# Nanobody variants against a bacterial transcriptional antiterminator

A protein surface that mixes charged and nonpolar groups poses a problem of compromise. Covering nonpolar side chains is generally favorable, whereas stripping water from a carboxylate is costly unless a hydrogen bond or an opposite charge replaces it. The site considered here, on a bacterial transcriptional antiterminator, presented both kinds of group across helices and neighboring strands.

Target sequence: MNTYQPLNCDLYDYLEIACMHGYRLQVELVDGPGFVARALDTHTAASKEEFLVLQTDEGRQDVRLDRLLAITPLDPGASFGRVELAGRVCSI

Starting nanobody: QLQLVESGGGLVQAGGSMRLSCAASGSSRLRAMGWHRQAPGKQRELVAAIARGITSIDDSVKGRFTISRDNTKNTVYLQMNSLKVEDTAVYYCARKDRGYGRYFYWGQGTQVTVSS

In silico complex, binder last:
């Protein structure tokens, strides 16, 4: 049941912008408590699973993209607000 | 293989304007693209980025630089206004492809020199 399904839309672009800037994100998860972390990179494993690489106060954390409910950049002047990643429709 | 070619650089007086172009050839999907610059003795820094529906501009150039793209020409532009001597740098465009082993693809760079 934990089969990874890729992000079905262009929401990946928001992750890439966040990583390019190194934004600090409020991260909301579909299956756990949210947290704040700095966006470092995105990564695709050999299994074709895709991850957001984050820096937290406790160290580096890779979050598989299908676990992300939403991200919100916290940096002043960020180019976007809260973006929902989980759900039906991927157009924003 | 993705290739990025920057153009439009050169010499300009402070207060002037210049538009840089980044033409992409070869690869596939439109992805986020960005403009970076590297001044002598400094690290390369991101100044602007664009994805499909969003743009971002670094605070140091906000209000002076804008980024845009023309998907029919597969080209990204950096419009630079009110140029300052501190904007002197080699400007690189970069693109990231989603996939296994992803990394930035970089162009060769174009020199922008702002004279006082």
């Amino acid at each position: 049941m934990n089969t990874y399904q890729p992000l079905n839309c262009d929401l990946y672009d928001y992750l890439e912008i966040a990583c390019m800037h190194g934004y600090r994100l409020q991260v909301e998860l579909v299956d756990g408590p949210g947290f704040v972390a700095r966006a470092l990179d995105t990564h695709t494993a050999a299994s074709k699973e895709e991850f957001l690489v984050l820096q937290t106060d406790e160290g580096r954390q890779d979050v598989r993209l299908d676990r992300l409910l939403a991200i919100t950049p916290l940096d002043p002047g960020a180019s976007f607000g809260r973006v929902e990643l989980a759900g039906r429709v991927c157009s924003i | 293989q993705l290739q990025l070619v920057e153009s439009g650089g050169g010499l300009v007086q402070a207060g002037g304007s210049m538009r840089l172009s980044c033409a992409a050839s070869g690869s596939s999907r439109l992805r986020a693209m960005g403009w970076h610059r590297q001044a002598p003795g400094k690290q390369r820094e991101l100044v602007a980025a664009i994805a499909r529906g969003i743009t971002s501009i670094d605070d140091s150039v906000k209000g002076r630089f804008t980024i845009s793209r023309d998907n029919t020409k597969n080209t990204v532009y950096l419009q630079m206004n009110s140029l300052k001597v501190e904007d002197t740098a080699v400007y690189y465009c970069a693109r990231k492809d989603r996939g296994y082993g992803r990394y930035f693809y970089w162009g060769q760079g174009t020199q922008v020199t702002v004279s006082s």

All structures and all shifts in binding were computational predictions, and none was checked by experiment. Residues were numbered sequentially along each chain, without an antibody numbering scheme. Each variant was made from the running best, initially the starting nanobody, and compared with it.

## R98→L

Replacing arginine with leucine in the binder's CDR3 was predicted to be advantageous. The starting nanobody could not be placed reliably on the target, whereas the variant adopted a pose in which the backbone of L98 hydrogen-bonded to target D41. A backbone bond does not require leucine, so this contact alone did not explain the gain. The variant became the running best.

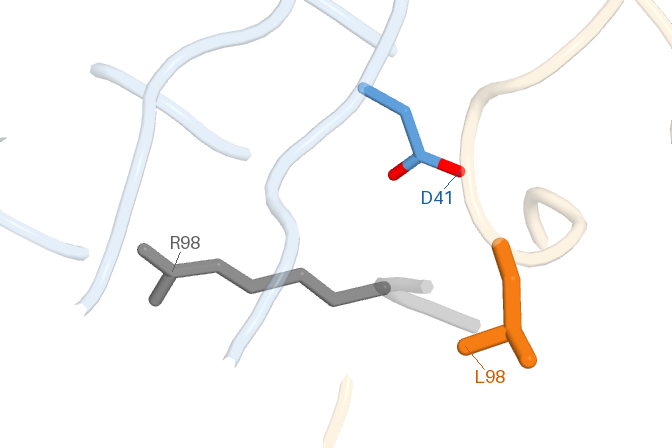
R98→L near target D41, with the old binder laid onto the new pose, the old side chain in gray, the new one in orange and the target residue in blue. Each close-up shows one of several predicted models, with close polar atoms joined by dashes; the text follows the consensus of the predictions, so the two can differ.

## S56→D

This CDR2 change ranked worse and was set aside. Binder S56 had formed a hydrogen bond with target H21, but with aspartate there the complex had no dependable pose. A small, neutral hydroxyl probably suited this spot better than a carboxylate, which is harder to withdraw from water.

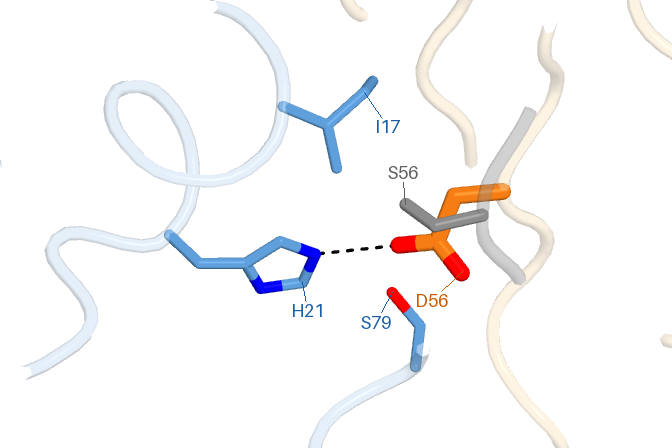
S56→D beside target I17, H21 and S79.

## I54→L/K96→L

Together, these changes were predicted to bind far more tightly, and both were carried forward. In CDR2, L54 kept isoleucine's contacts with target D13, Y14 and I17 and added a backbone hydrogen bond to D13. In CDR3, K96 had lain against target C19 and D41 and bonded to the backbone of L40, whereas L96 rested on E16, C19 and M20.

Elsewhere, binder A32 gained contact with target M20, and binder S56 with target H21. The pattern suggested a closer fit along the helical surface, although the benefit could not be assigned to either leucine alone.

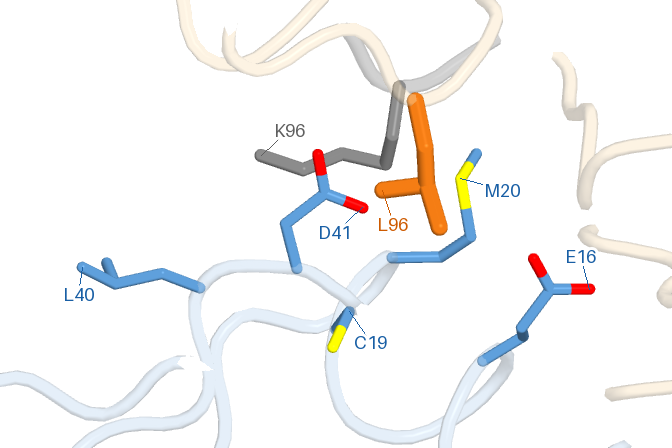
K96→L among target E16, C19, M20, L40 and D41.

## G34→I

Isoleucine at this CDR1 position was predicted to be severely damaging, and glycine was retained. Binder G34 had only grazed target M20, yet the variant lost any reliable placement. Slight contact need not mean spare room: a branched side chain may have crowded the interface or the nanobody's own fold.

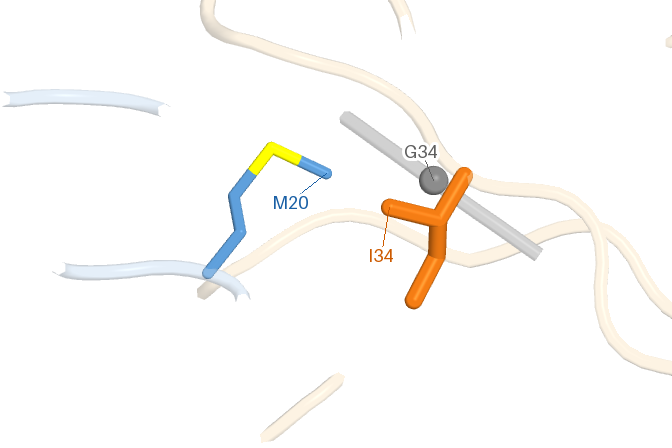
G34→I next to target M20.

## F104→M

This CDR3 change was predicted to be tolerated, ranking about level with the running best, which kept F104. Methionine lay against target M20 as phenylalanine had, and binder Y103 gained contact with target D41. A long, flexible nonpolar side chain apparently could stand in for the ring.

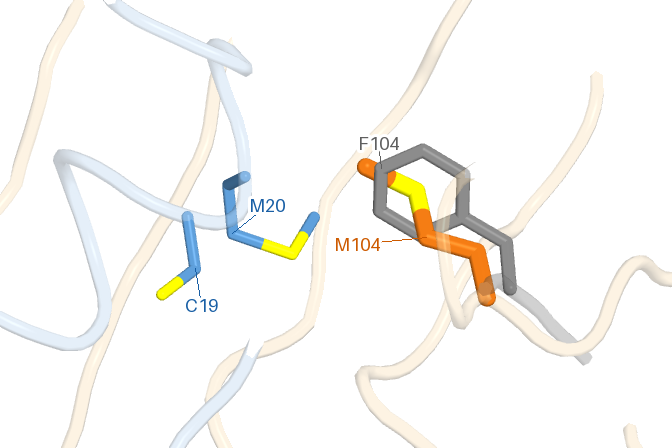
F104→M beside target C19 and M20.

## R52→F

The variant with phenylalanine at this CDR2 position ranked far worse and was dropped. The backbone hydrogen bond from position 52 to target D13 survived. Binder A49 lost its contact with target M20, while binder G99 gained a bond between its backbone and that of target T42. These modest shifts did not readily explain so large a penalty, but removing a positive charge near target D10 and D13 plausibly contributed.

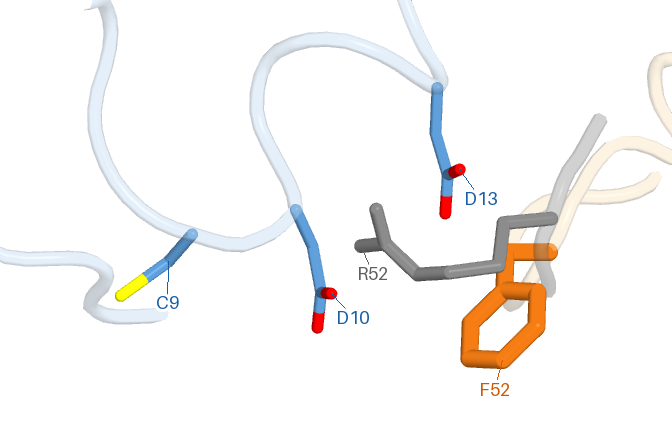
R52→F with target C9, D10 and D13.

## A51→K/F104→Y

This pair, in CDR2 and CDR3, was expected to reduce affinity greatly, and neither change was kept. Binder A51 had sat against target D13 and I17, and binder F104 against target M20, but the variant yielded no trustworthy pose. Lysine may have been too long for the alanine's space, despite the nearby acid, although a cost from the tyrosine hydroxyl could not be excluded.

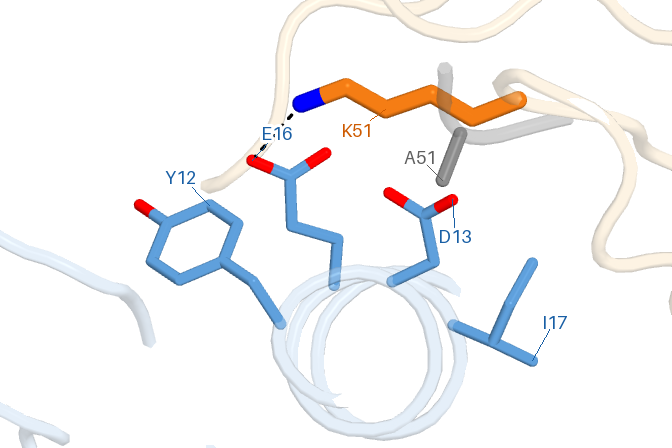
A51→K among target Y12, D13, E16 and I17.

## G53→K

Lysine in place of this CDR2 glycine was expected to enhance affinity, and the variant became the running best. Both residues made a backbone hydrogen bond to target D13, and the lysine formed no salt bridge, so its direct contacts left the gain unexplained. Longer-range attraction to target D10 and D13 was one possible cause, and a less flexible loop was another.

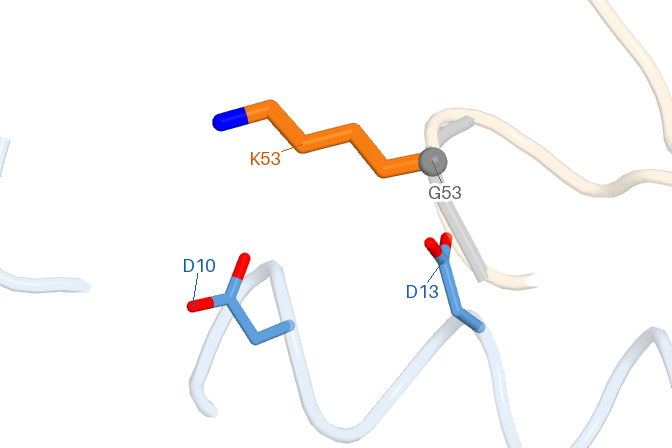
G53→K near target D10 and D13.

## L96→R

With arginine at this CDR3 position, the nanobody was predicted to bind more weakly, so leucine stayed. In the running best, L96 touched target E16, C19, M20 and D41. Arginine kept C19 and M20, reached L40 and hydrogen-bonded to its backbone, but lost contact with both acids. Compact nonpolar packing seemed more valuable here than a charge that found no salt-bridge partner.

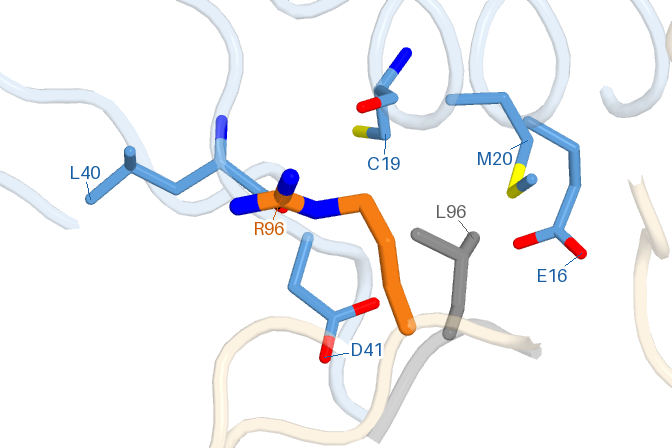
L96→R among target E16, C19, M20, L40 and D41.

## A94→Y

This change at the base of CDR3 ranked worse and was not adopted. Binder A94 had scarcely reached target M20, whereas tyrosine packed against it. The added contact did not account for the decline, which may have reflected the strain of fitting a large ring among neighboring binder residues.

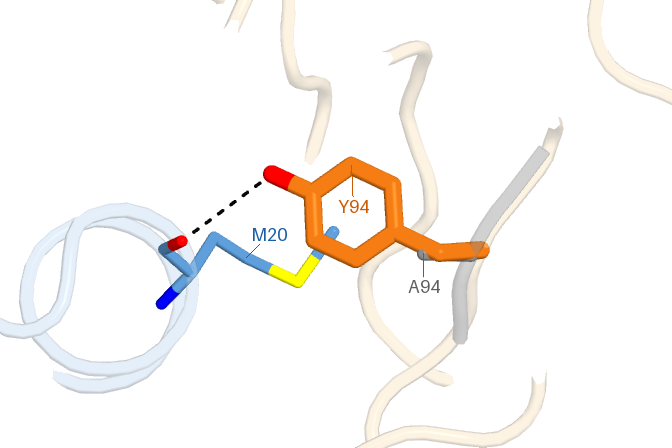
A94→Y next to target M20.

## R31→S/A51→Y

Combining these CDR1 and CDR2 changes was predicted to be highly damaging, and the running best stood. Binder R31 had formed salt bridges with target E16 and D41 and a hydrogen bond with T42, while binder A51 had fitted against target D13 and I17. The variant had no well-defined pose. Lost charge pairing and crowding at position 51 were both plausible causes, which this comparison could not separate.

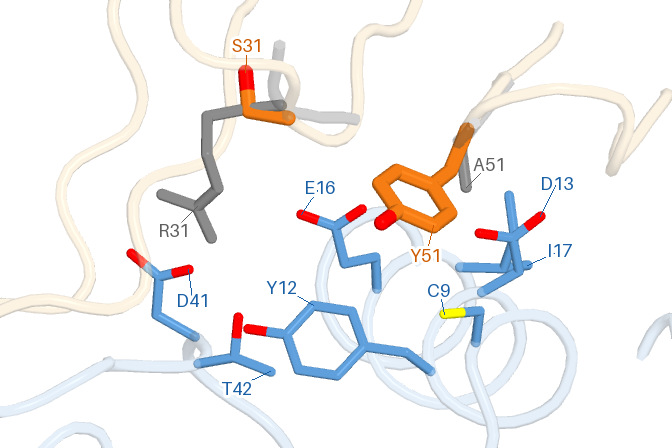
R31→S/A51→Y laid onto the earlier design's pose, with target C9, Y12, D13, E16, I17, D41 and T42.

## R52→A/L96→R

This variant was predicted to bind worse and was discarded. In the running best, binder R52 now made a salt bridge with target D10 and a hydrogen bond to the backbone of C9. Alanine lost both, keeping only its backbone bond to target D13. Binder R96 again bonded to the backbone of target L40 and touched M20 and L40, giving up leucine's contacts with E16, C19 and D41. Because L96→R had already ranked worse alone, the alanine's share remained uncertain.

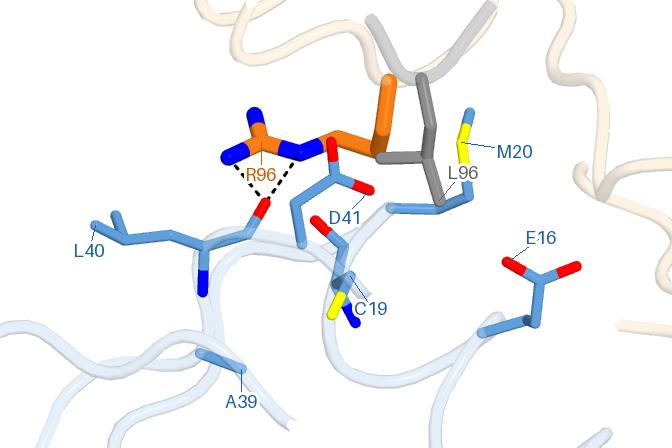
L96→R with target E16, C19, M20, A39, L40 and D41.

## A32→E/M33→W

These adjacent CDR1 changes ranked far worse and were not carried forward. Binder A32 had bonded through its backbone to target E16 and nestled against E16 and M20, while binder M33 had only brushed M20. No reliable pose remained. Glutamate may have been repelled by target E16, tryptophan may have distorted the loop, or both.

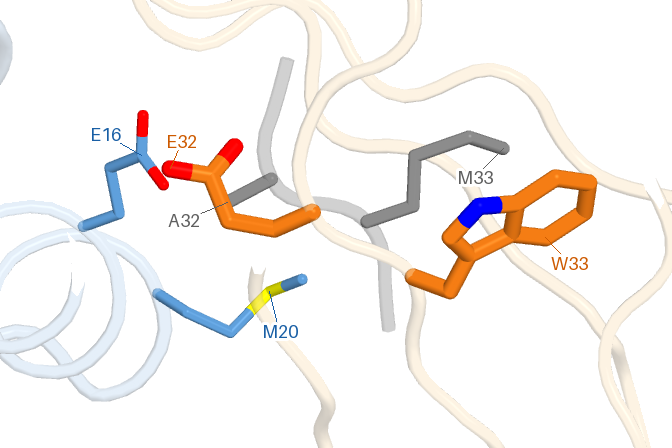
A32→E/M33→W beside target E16 and M20.

## S56→D/F104→L

The two changes were together expected to reduce affinity, and neither was retained. Binder D56 hydrogen-bonded to target H21 and S79 and touched I17, but lacked serine's packing against H21. Binder L104 still met target M20. The extra hydrogen bond thus brought no net benefit, and either change could have carried the cost.

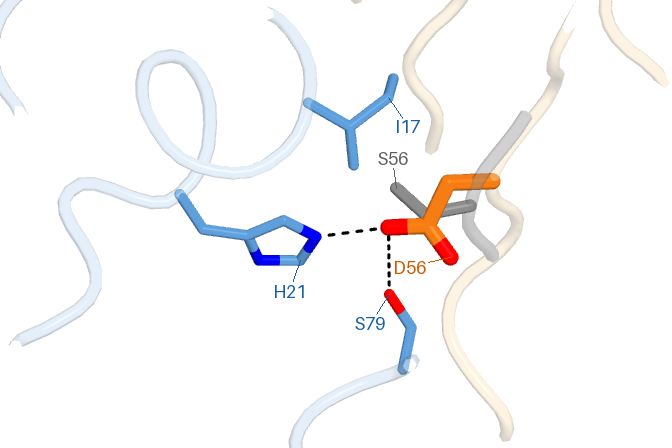
S56→D with target I17, H21 and S79.

## R31→S

On its own, this CDR1 change was predicted to be damaging, and arginine remained. Serine made only marginal contact with target E16, losing the salt bridges to E16 and D41 and the hydrogen bond to T42. A new backbone bond from binder G99 to target D41 apparently did not compensate. The penalty was smaller than for R31→S/A51→Y, suggesting that tyrosine at position 51 had done additional harm.

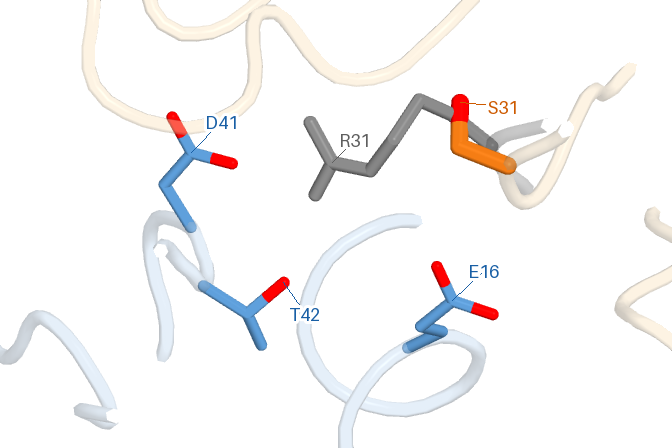
R31→S near target E16, D41 and T42.

## F104→L

Leucine alone at this CDR3 position ranked worse, leaving F104 in place. Both side chains lay against target M20, so the contacts offered no clear explanation. Since methionine had been tolerated, reach or shape probably mattered more than aromaticity, with the shorter, branched leucine fitting less well.

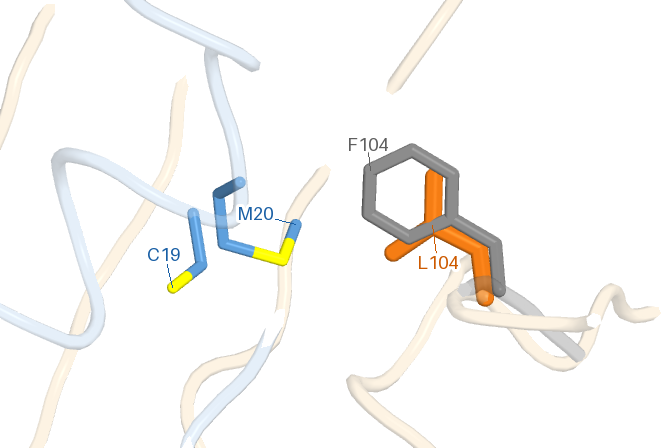
F104→L beside target C19 and M20.

## A32→D

The variant with aspartate at this CDR1 position was predicted to bind more weakly and was set aside. Binder D32 still touched target E16 and M20, but lost the backbone hydrogen bond to E16 and brought a like charge close to it.

The pose also shifted. Binder R31 lost its salt bridge to target D41 and its bond to T42, and binder R52 exchanged its backbone bond to target D13 for a salt bridge. Binder S56 and D59 gained contacts with target I17 and G77, respectively. Local repulsion appeared to have disturbed interactions well beyond the changed residue.

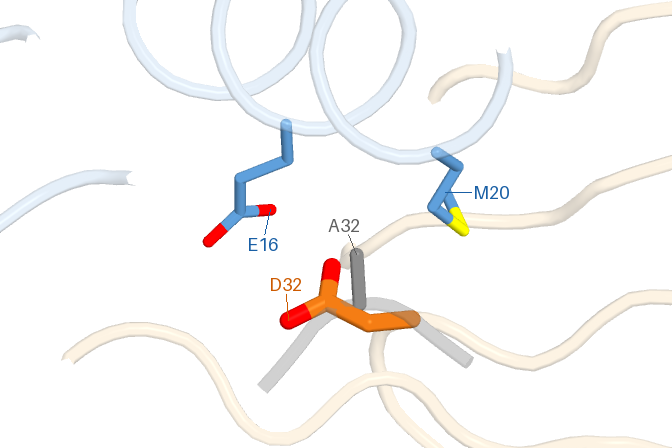
A32→D next to target E16 and M20.

## D97→S/L98→R

This CDR3 pair was predicted to be tolerated, ranking about the same as the running best without replacing it. Binder position 97 only skimmed target D41 with either side chain. Binder L98 had bonded through its backbone to D41 and packed against target D41 and V53, whereas R98 made just glancing contact with D41 and H43. Binder Y100 gained contact with target R60.

Leucine's earlier advantage therefore seemed to depend on context. Removal of the neighboring aspartate, or the changes adopted in the meantime, may have offset the return of arginine.

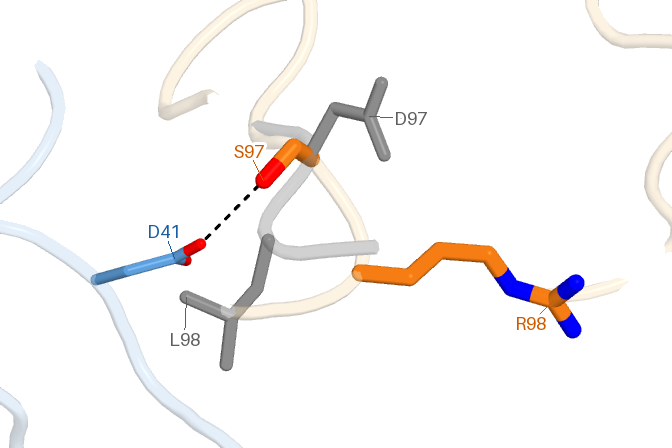
D97→S/L98→R near target D41, with the old binder laid onto the new pose.

## S56→D

Made alone in the current running best, this CDR2 change again ranked worse, and serine was kept. This time a pose was retained, in which binder D56 hydrogen-bonded to target H21 but packed against I17 instead of H21. The repeated result supported the inference that one hydrogen bond did not repay the cost of placing a carboxylate beside nonpolar surface.

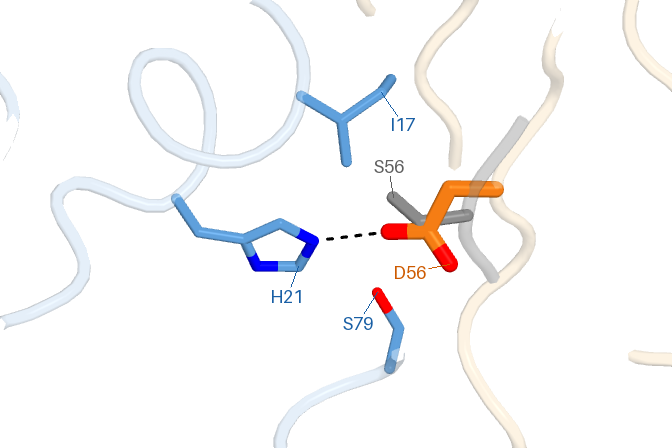
S56→D among target I17, H21 and S79.

## The overall best design and the target's preferences

The best design carried I54→L, G53→K, K96→L and R98→L. It ranked far better than the starting nanobody, and its interface was predicted with confidence.

Final sequence: QLQLVESGGGLVQAGGSMRLSCAASGSSRLRAMGWHRQAPGKQRELVAAIARKLTSIDDSVKGRFTISRDNTKNTVYLQMNSLKVEDTAVYYCARLDLGYGRYFYWGQGTQVTVSS

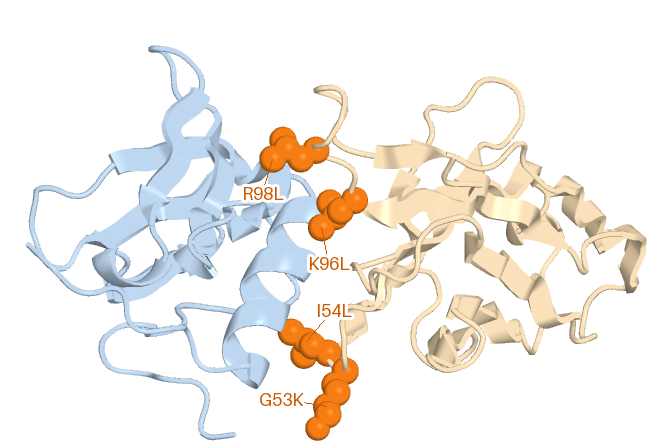
The whole final complex, with the target in pale blue, the binder in pale orange and the side chains that differ from the start as orange spheres.

The predictions favored a nonpolar center built around target M20, which was contacted by binder A32, A49, L96, F104 and framework L46. Leucine was preferred to arginine at position 96, and phenylalanine or methionine to leucine at 104. Binder L54 extended the packing over target D13, Y14 and I17. On the strands, binder Y103 covered target L40, and binder L98 met D41 and V53, although that leucine appeared less essential.

Around this center, the predictions favored positive charge near the target's acids. Binder R31 bridged target E16 and D41, binder R52 paired with target D10, and lysine outranked glycine at position 53. The backbones of binder residues 52 to 54 all bonded to target D13, while a neutral serine at binder position 56 suited target H21.

The predictions disfavored aspartate at binder positions 32 and 56, loss of the arginines at 31 and 52, and added bulk at 34 and 94. Bulk at 51 also appeared unfavorable, although it was examined only in paired changes. Overall, the modelled site was best matched by small residues where the fit seemed close, well-shaped nonpolar side chains over target I17 and M20, and basic residues along the acidic margins.